Target, excinuclease ABC subunit C from an Omnitrophica bacterium: MHYVYILQSQTDREKYYVGLTDNIERRLGQHNHSPTCNYTKKYAPWELRMYLAFKDRQKASEFEVYLKSPSGKAFLQKRLI

Starting antibody Fv: VH: DVKLVESGGGLVKLGGSLKLSCAASGFTLSFGDMSWVRQTPEKRLELVATIVFPDGGTYHPDTMKGRFTISRDNAKNTLYLQMSSLKSEDTALYYCARFVSSSDIDMSYWGQGTTLTVSS VL: DVVMTQTPLSLPVSLGDPASISCRSSQSLDDNFGETSLHWYLQKPGQSPKLLIYKVSNRASGVPDKFSGSGSGTDFTLKISRVEAEDQGVYFCSQKKQNPYTFGGGTKLEIK

The site joins a largely helical stretch of the target, Glu62 to Gln77, with loop residues Glu14 and Lys15, strand residues Tyr16 and Val18, and helical Arg27 and Tyr39. Numbering runs sequentially along each chain, without an antibody numbering scheme.

All structures and binding effects here are computed rather than measured, and may be mistaken. Each mutant is compared with the parent sequence, meaning the best design so far.

## Mutant 1

Problem: What does changing light-chain phenylalanine 33 to leucine do?

Solution: It is expected to hurt. Phe33 nestles against target Tyr16, Val18, Lys73, Leu76 and Gln77, whereas the mutant cannot be placed reliably. Leucine probably fills this largely hydrophobic patch less well than a broad aromatic ring.

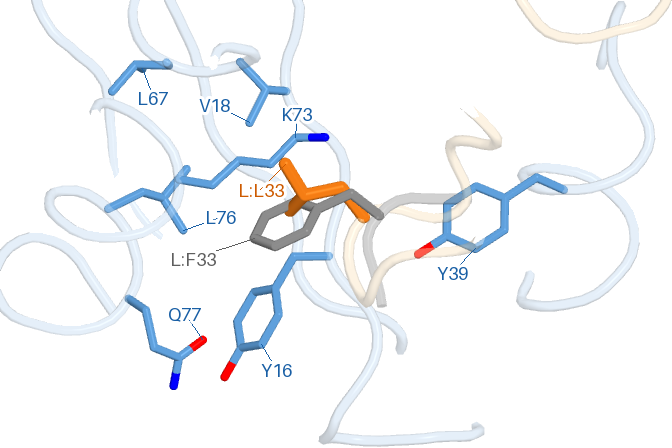
Light-chain phenylalanine 33 (gray) to leucine (orange), with target residues including Tyr16, Val18 and Leu76 in blue. Dashes in these pictures mark polar contacts in a single prediction; some don't hold up in repeat predictions, and the text doesn't count them.

## Mutant 2

Problem: How does heavy-chain serine 101 to glycine fare?

Solution: This substitution is expected to hurt. Ser101 only grazes target Val65 and Lys68, so contacts do not explain why the modelled complex becomes uncertain.

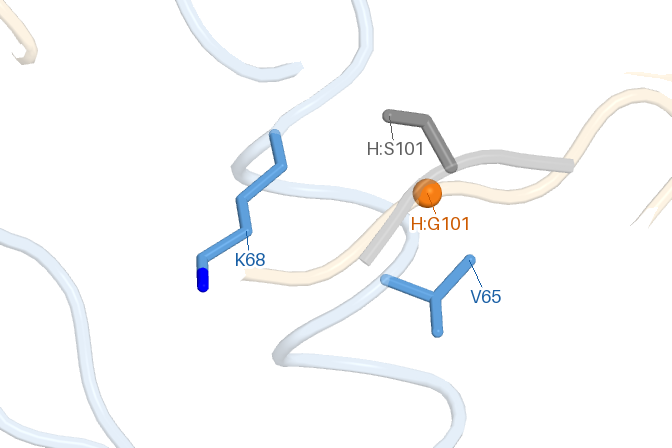
Heavy-chain serine 101 to glycine, beside target Val65 and Lys68.

## Mutant 3

Problem: What about heavy-chain serine 102 to glycine?

Solution: It is expected to help, and Gly102 enters the parent sequence. Both residues merely brush target Val65 and Lys68. With contacts unchanged, the gain may come from glycine letting the loop adopt a more comfortable shape.

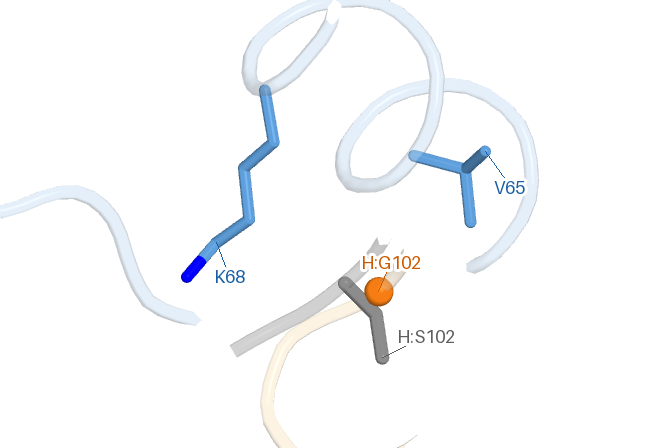
Heavy-chain serine 102 to glycine, beside target Val65 and Lys68.

## Mutant 4

Problem: What follows from heavy-chain phenylalanine 31 to leucine plus light-chain asparagine 32 to glycine?

Solution: The pair is expected to hurt greatly. Phe31 rests on target Glu62, while Asn32 hydrogen-bonds to target Lys15 and, through its backbone, to Tyr16 and Tyr39. No dependable complex emerges. Glycine may loosen that backbone, though neither substitution is tested alone.

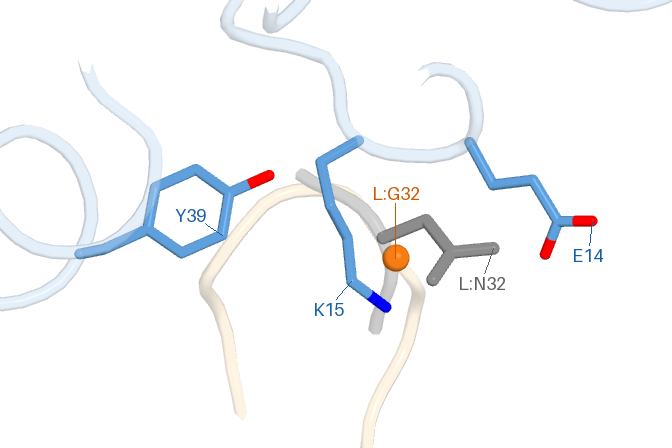
Light-chain asparagine 32 to glycine, with target Glu14, Lys15 and Tyr39.

## Mutant 5

Problem: What if heavy-chain aspartate 33 to valine accompanies light-chain phenylalanine 33 to methionine?

Solution: Together they are expected to hurt badly. Asp33 lightly touches target Ser69 and Ser71, while Phe33 covers the hydrophobic patch. The mutant's placement is uncertain. Losing the ring is a plausible cause, but valine may contribute.

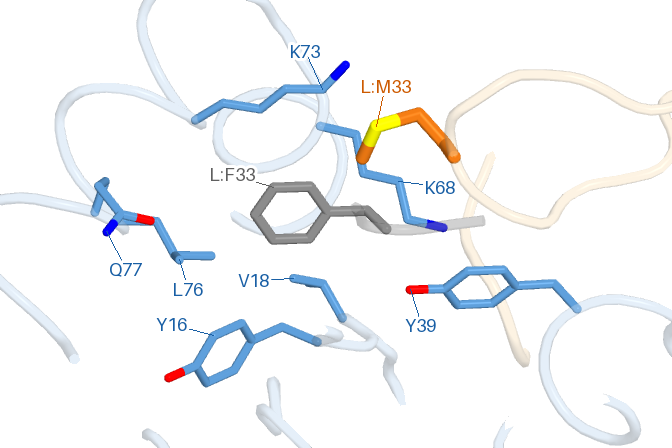
Light-chain phenylalanine 33 to methionine, with target Tyr16, Val18 and Leu76.

## Mutant 6

Problem: How do heavy-chain serine 103 to lysine and light-chain asparagine 99 to tyrosine fare?

Solution: They are expected to help, and both are kept. Asn99 hardly reaches target Pro70, but Tyr99 lies against Pro70 and Ser71, and aromatic rings generally pair well with proline. Lys103 trades serine's hydrogen bonds to target Glu64 and Lys68 for a backbone bond to Glu64. Heavy-chain Phe53 loses its packing against target Tyr66. The tyrosine may outweigh these losses, but its effect is not isolated.

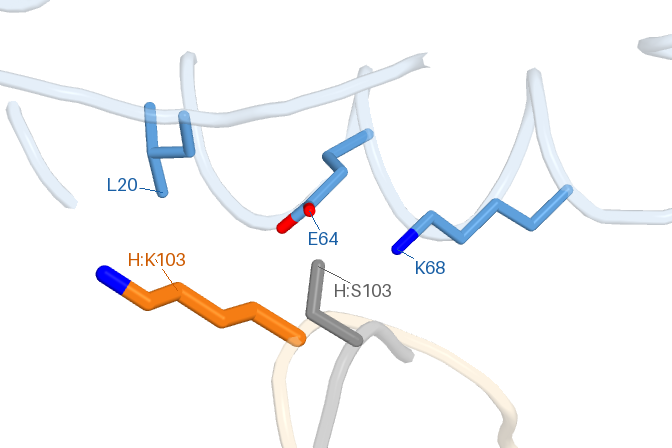
Heavy-chain serine 103 to lysine, with target Leu20, Glu64 and Lys68.

## Mutant 7

Problem: What comes of light-chain tyrosine 99 to leucine with light-chain tyrosine 101 to aspartate?

Solution: This is expected to hurt severely. Both rings press against target Pro70 in the parent sequence, and without them no convincing arrangement is found. The proline seems to favor aromatic cover.

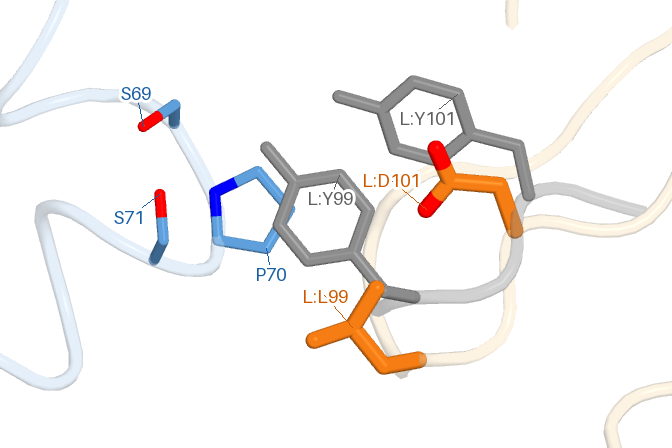
Light-chain tyrosine 99 to leucine and tyrosine 101 to aspartate, with target Ser69, Pro70 and Ser71.

## Mutant 8

Problem: What do light-chain asparagine 32 to aspartate and light-chain phenylalanine 33 to leucine do?

Solution: They are expected to hurt greatly. Asn32 bonds to target Lys15, Tyr16 and Tyr39, right beside the patch Phe33 covers. The mutant has no trustworthy pose, perhaps because neighboring anchors are disturbed together.

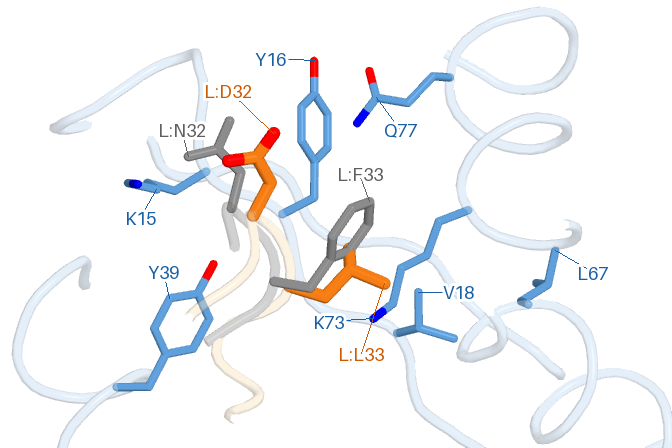
Light-chain asparagine 32 to aspartate and phenylalanine 33 to leucine, with target Lys15, Tyr16 and Val18.

## Mutant 9

Problem: What about heavy-chain phenylalanine 53 to tyrosine with heavy-chain proline 54 to glycine?

Solution: Little difference is expected, and the parent sequence stays. Phe53 skims target Tyr66 and Pro54 leans on it, while neither replacement holds a steady contact. Heavy-chain Lys103 also loses its bond to target Glu64. These contacts appear dispensable here.

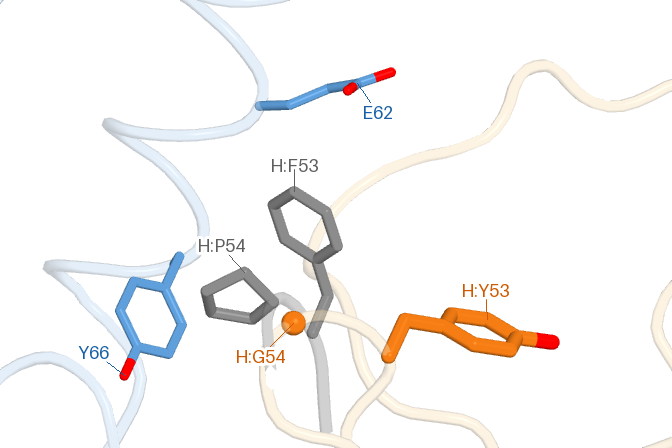
Heavy-chain phenylalanine 53 to tyrosine and proline 54 to glycine, with target Glu62 and Tyr66.

## Mutant 10

Problem: How does light-chain glycine 34 to phenylalanine fare?

Solution: The substitution is expected to hurt. Gly34 just brushes target Tyr39, whereas the new ring meets target Tyr16, Lys73, Leu76 and Gln77, the patch light-chain Phe33 already uses. The antibody shifts and gains some contacts, but light-chain Asn32 loses its backbone pairing with target Tyr16. The rearrangement apparently costs more than it adds.

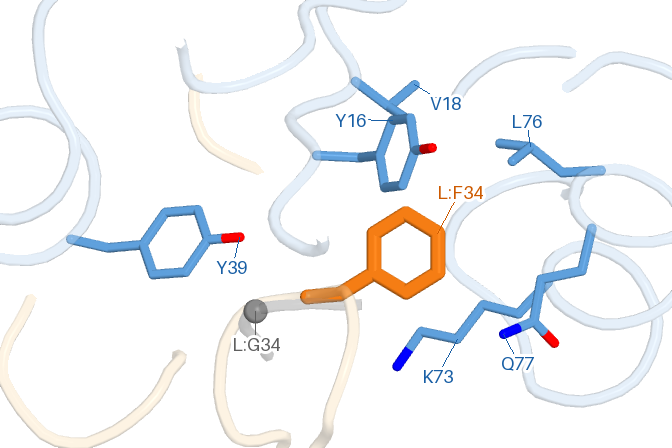
Light-chain glycine 34 to phenylalanine near target Tyr16, Lys73 and Leu76, with the old binder overlaid on the new pose.

## Mutant 11

Problem: What follows from heavy-chain proline 54 to phenylalanine plus light-chain glutamate 35 to aspartate?

Solution: The pair is expected to help, and both join the parent sequence. Phe54 keeps proline's contact with target Tyr66 and adds Phe63, while heavy-chain Asp55 gains packing and a hydrogen bond with that tyrosine. The shorter Asp35 preserves the salt bridge to target Lys73, though heavy-chain Lys103 loses its bond to target Glu64. Broader aromatic packing may explain the gain, but neither substitution can be credited alone.

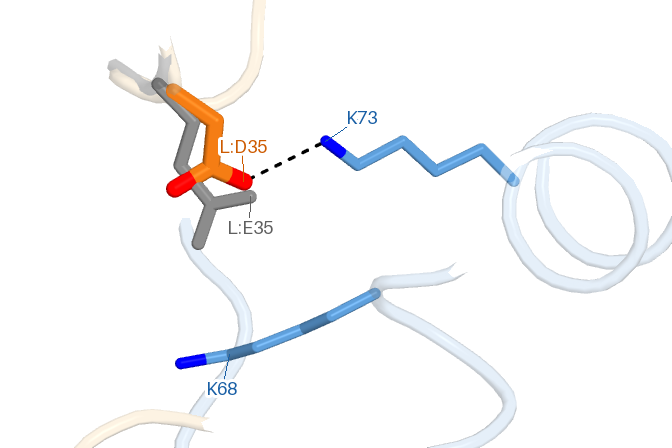
Light-chain glutamate 35 to aspartate, with target Lys68 and Lys73.

## Mutant 12

Problem: What if heavy-chain methionine 107 to lysine accompanies light-chain serine 37 to aspartate?

Solution: They are expected to hurt. Neither original residue steadily touches the target, nor does Lys107. Asp37 gains a salt bridge to target Lys73, but heavy-chain Asp55 releases target Tyr66, and light-chain Tyr99 loses target Ser71. Another acid may add little, since light-chain Asp31 and Asp35 already pair with Lys73.

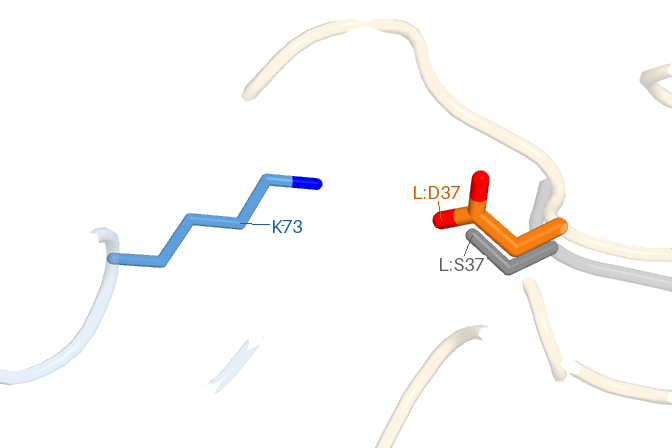
Light-chain serine 37 to aspartate, with target Lys73.

## Mutant 13

Problem: What does light-chain phenylalanine 33 to valine do?

Solution: Valine is expected to hurt severely. Without the ring spanning target Tyr16, Val18 and Leu76, the antibody finds no reliable position. As with leucine, a smaller aliphatic side chain seems unable to fill the space.

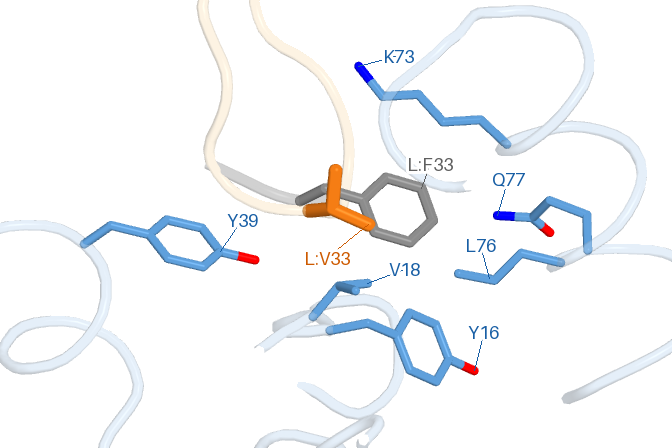
Light-chain phenylalanine 33 to valine, with target Tyr16, Val18 and Leu76.

## Mutant 14

Problem: How does light-chain glycine 34 to phenylalanine fare in the current parent sequence?

Solution: Here it is expected to hurt greatly. Glycine's faint contact with target Tyr39 gives way to packing against target Tyr16, Val18 and Lys73, and the antibody shifts again. Heavy-chain Asp104 gains a salt bridge to target Arg27, but heavy-chain Asp55 and light-chain Asn32 lose packing against target Tyr66 and Glu14, respectively. The original fit probably leaves no room for this ring.

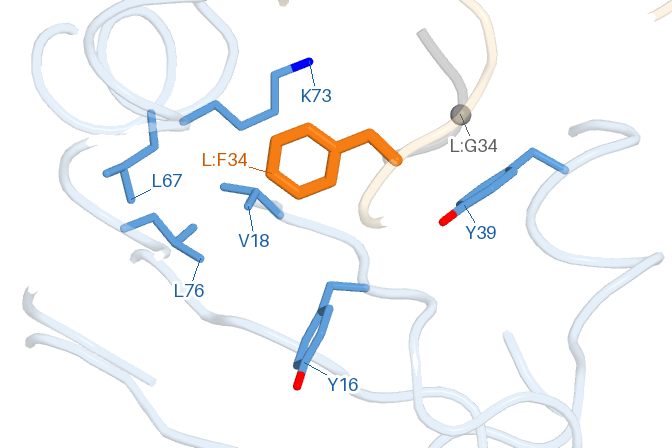
Light-chain glycine 34 to phenylalanine, with target Tyr16, Val18 and Lys73.

## Mutant 15

Problem: What comes of heavy-chain lysine 103 to serine with light-chain lysine 97 to tyrosine?

Solution: The expected effect is neutral, so neither is kept. Serine removes a positive charge near target Arg27 and restores hydrogen bonding to target Glu64. Tyr97, like Lys97, scarcely touches target Pro70. The contacts do not explain why no gain follows.

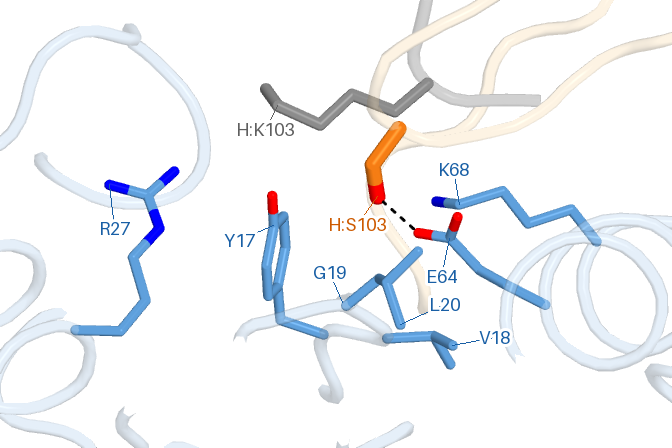
Heavy-chain lysine 103 to serine, with target Arg27, Glu64 and Lys68.

## Mutant 16

Problem: What about light-chain asparagine 32 to serine with light-chain tyrosine 99 to leucine?

Solution: This mutant is expected to hurt binding badly. Ser32 retains the backbone bonds to target Tyr16 and Tyr39 and bonds to the backbone of target Glu14, but loses asparagine's packing and its bond to target Lys15. Leu99 gives up target Pro70 and Ser71, and heavy-chain Asp55 loses target Tyr66. New heavy-chain contacts with target Ser71 and Phe75 apparently cannot compensate.

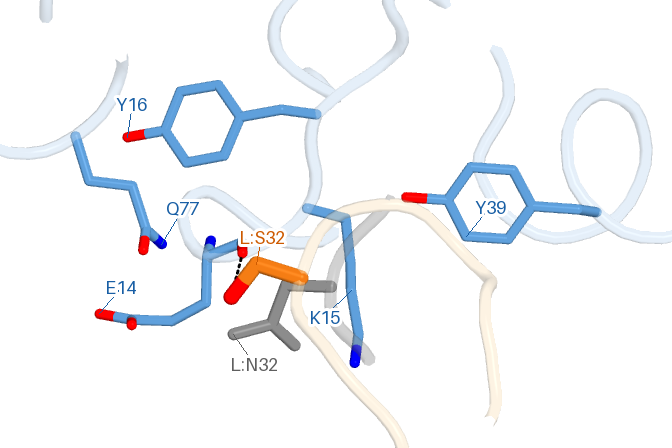
Light-chain asparagine 32 to serine, with target Glu14, Lys15 and Tyr16.

## Mutant 17

Problem: What does heavy-chain glycine 32 to arginine do?

Solution: Arginine is expected to hurt. Glycine has no steady contact, and Arg32 only grazes target Glu62, forming no salt bridge. Heavy-chain Phe53 regains packing against target Tyr66, but heavy-chain Asp55 loses its hold there, suggesting that the added bulk disturbs the neighboring loop.

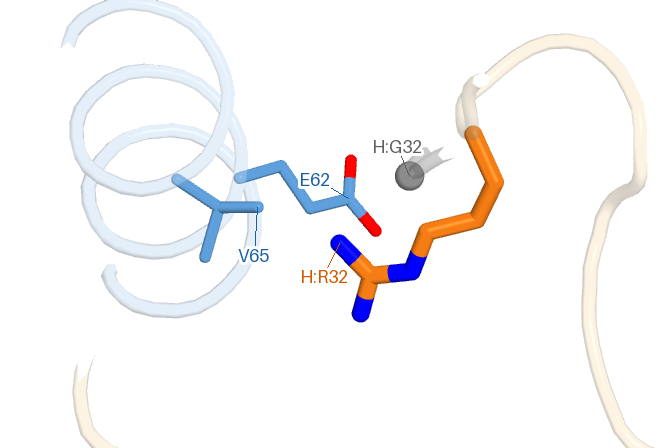
Heavy-chain glycine 32 to arginine, with target Glu62 and Val65.

## What the target wants

The best design overall is mutant 11: VH: DVKLVESGGGLVKLGGSLKLSCAASGFTLSFGDMSWVRQTPEKRLELVATIVFFDGGTYHPDTMKGRFTISRDNAKNTLYLQMSSLKSEDTALYYCARFVSGKDIDMSYWGQGTTLTVSS VL: DVVMTQTPLSLPVSLGDPASISCRSSQSLDDNFGDTSLHWYLQKPGQSPKLLIYKVSNRASGVPDKFSGSGSGTDFTLKISRVEAEDQGVYFCSQKKQYPYTFGGGTKLEIK

It carries heavy-chain Phe54, Gly102 and Lys103 with light-chain Asp35 and Tyr99. Together these substitutions are expected to help greatly relative to the start, with moderate confidence in the modelled interface.

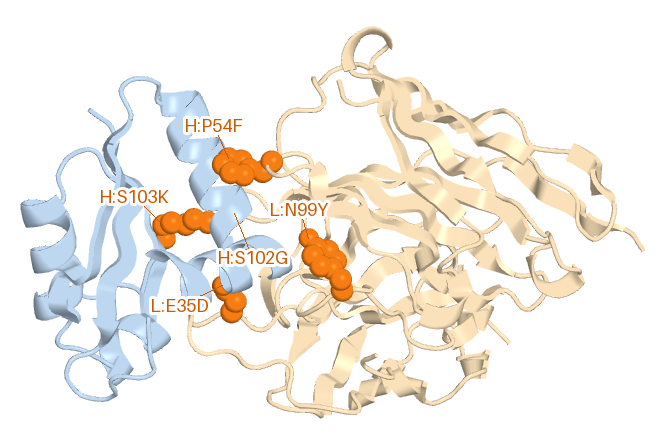
The final complex, with the target pale blue, the binder pale orange and substituted side chains as orange spheres.

The predictions most clearly favor an aromatic ring at light-chain 33, against target Tyr16, Val18 and Leu76. Around it, they favor light-chain Asn32 for hydrogen bonding, a small light-chain Gly34, and acids at light-chain 31 and 35 facing target Lys73.

Paired substitutions suggest keeping light-chain Tyr99 and Tyr101 over target Pro70, and heavy-chain Phe54 against target Phe63 and Tyr66, supported by heavy-chain Asp55. Glycine is favored at heavy-chain 102 but not 101, while heavy-chain 103 appears to accept serine or lysine.

The predictions argue against swapping those light-chain rings for nonaromatic side chains, adding bulk at light-chain 34 or heavy-chain 32, and gaining a salt bridge at the expense of the existing fit.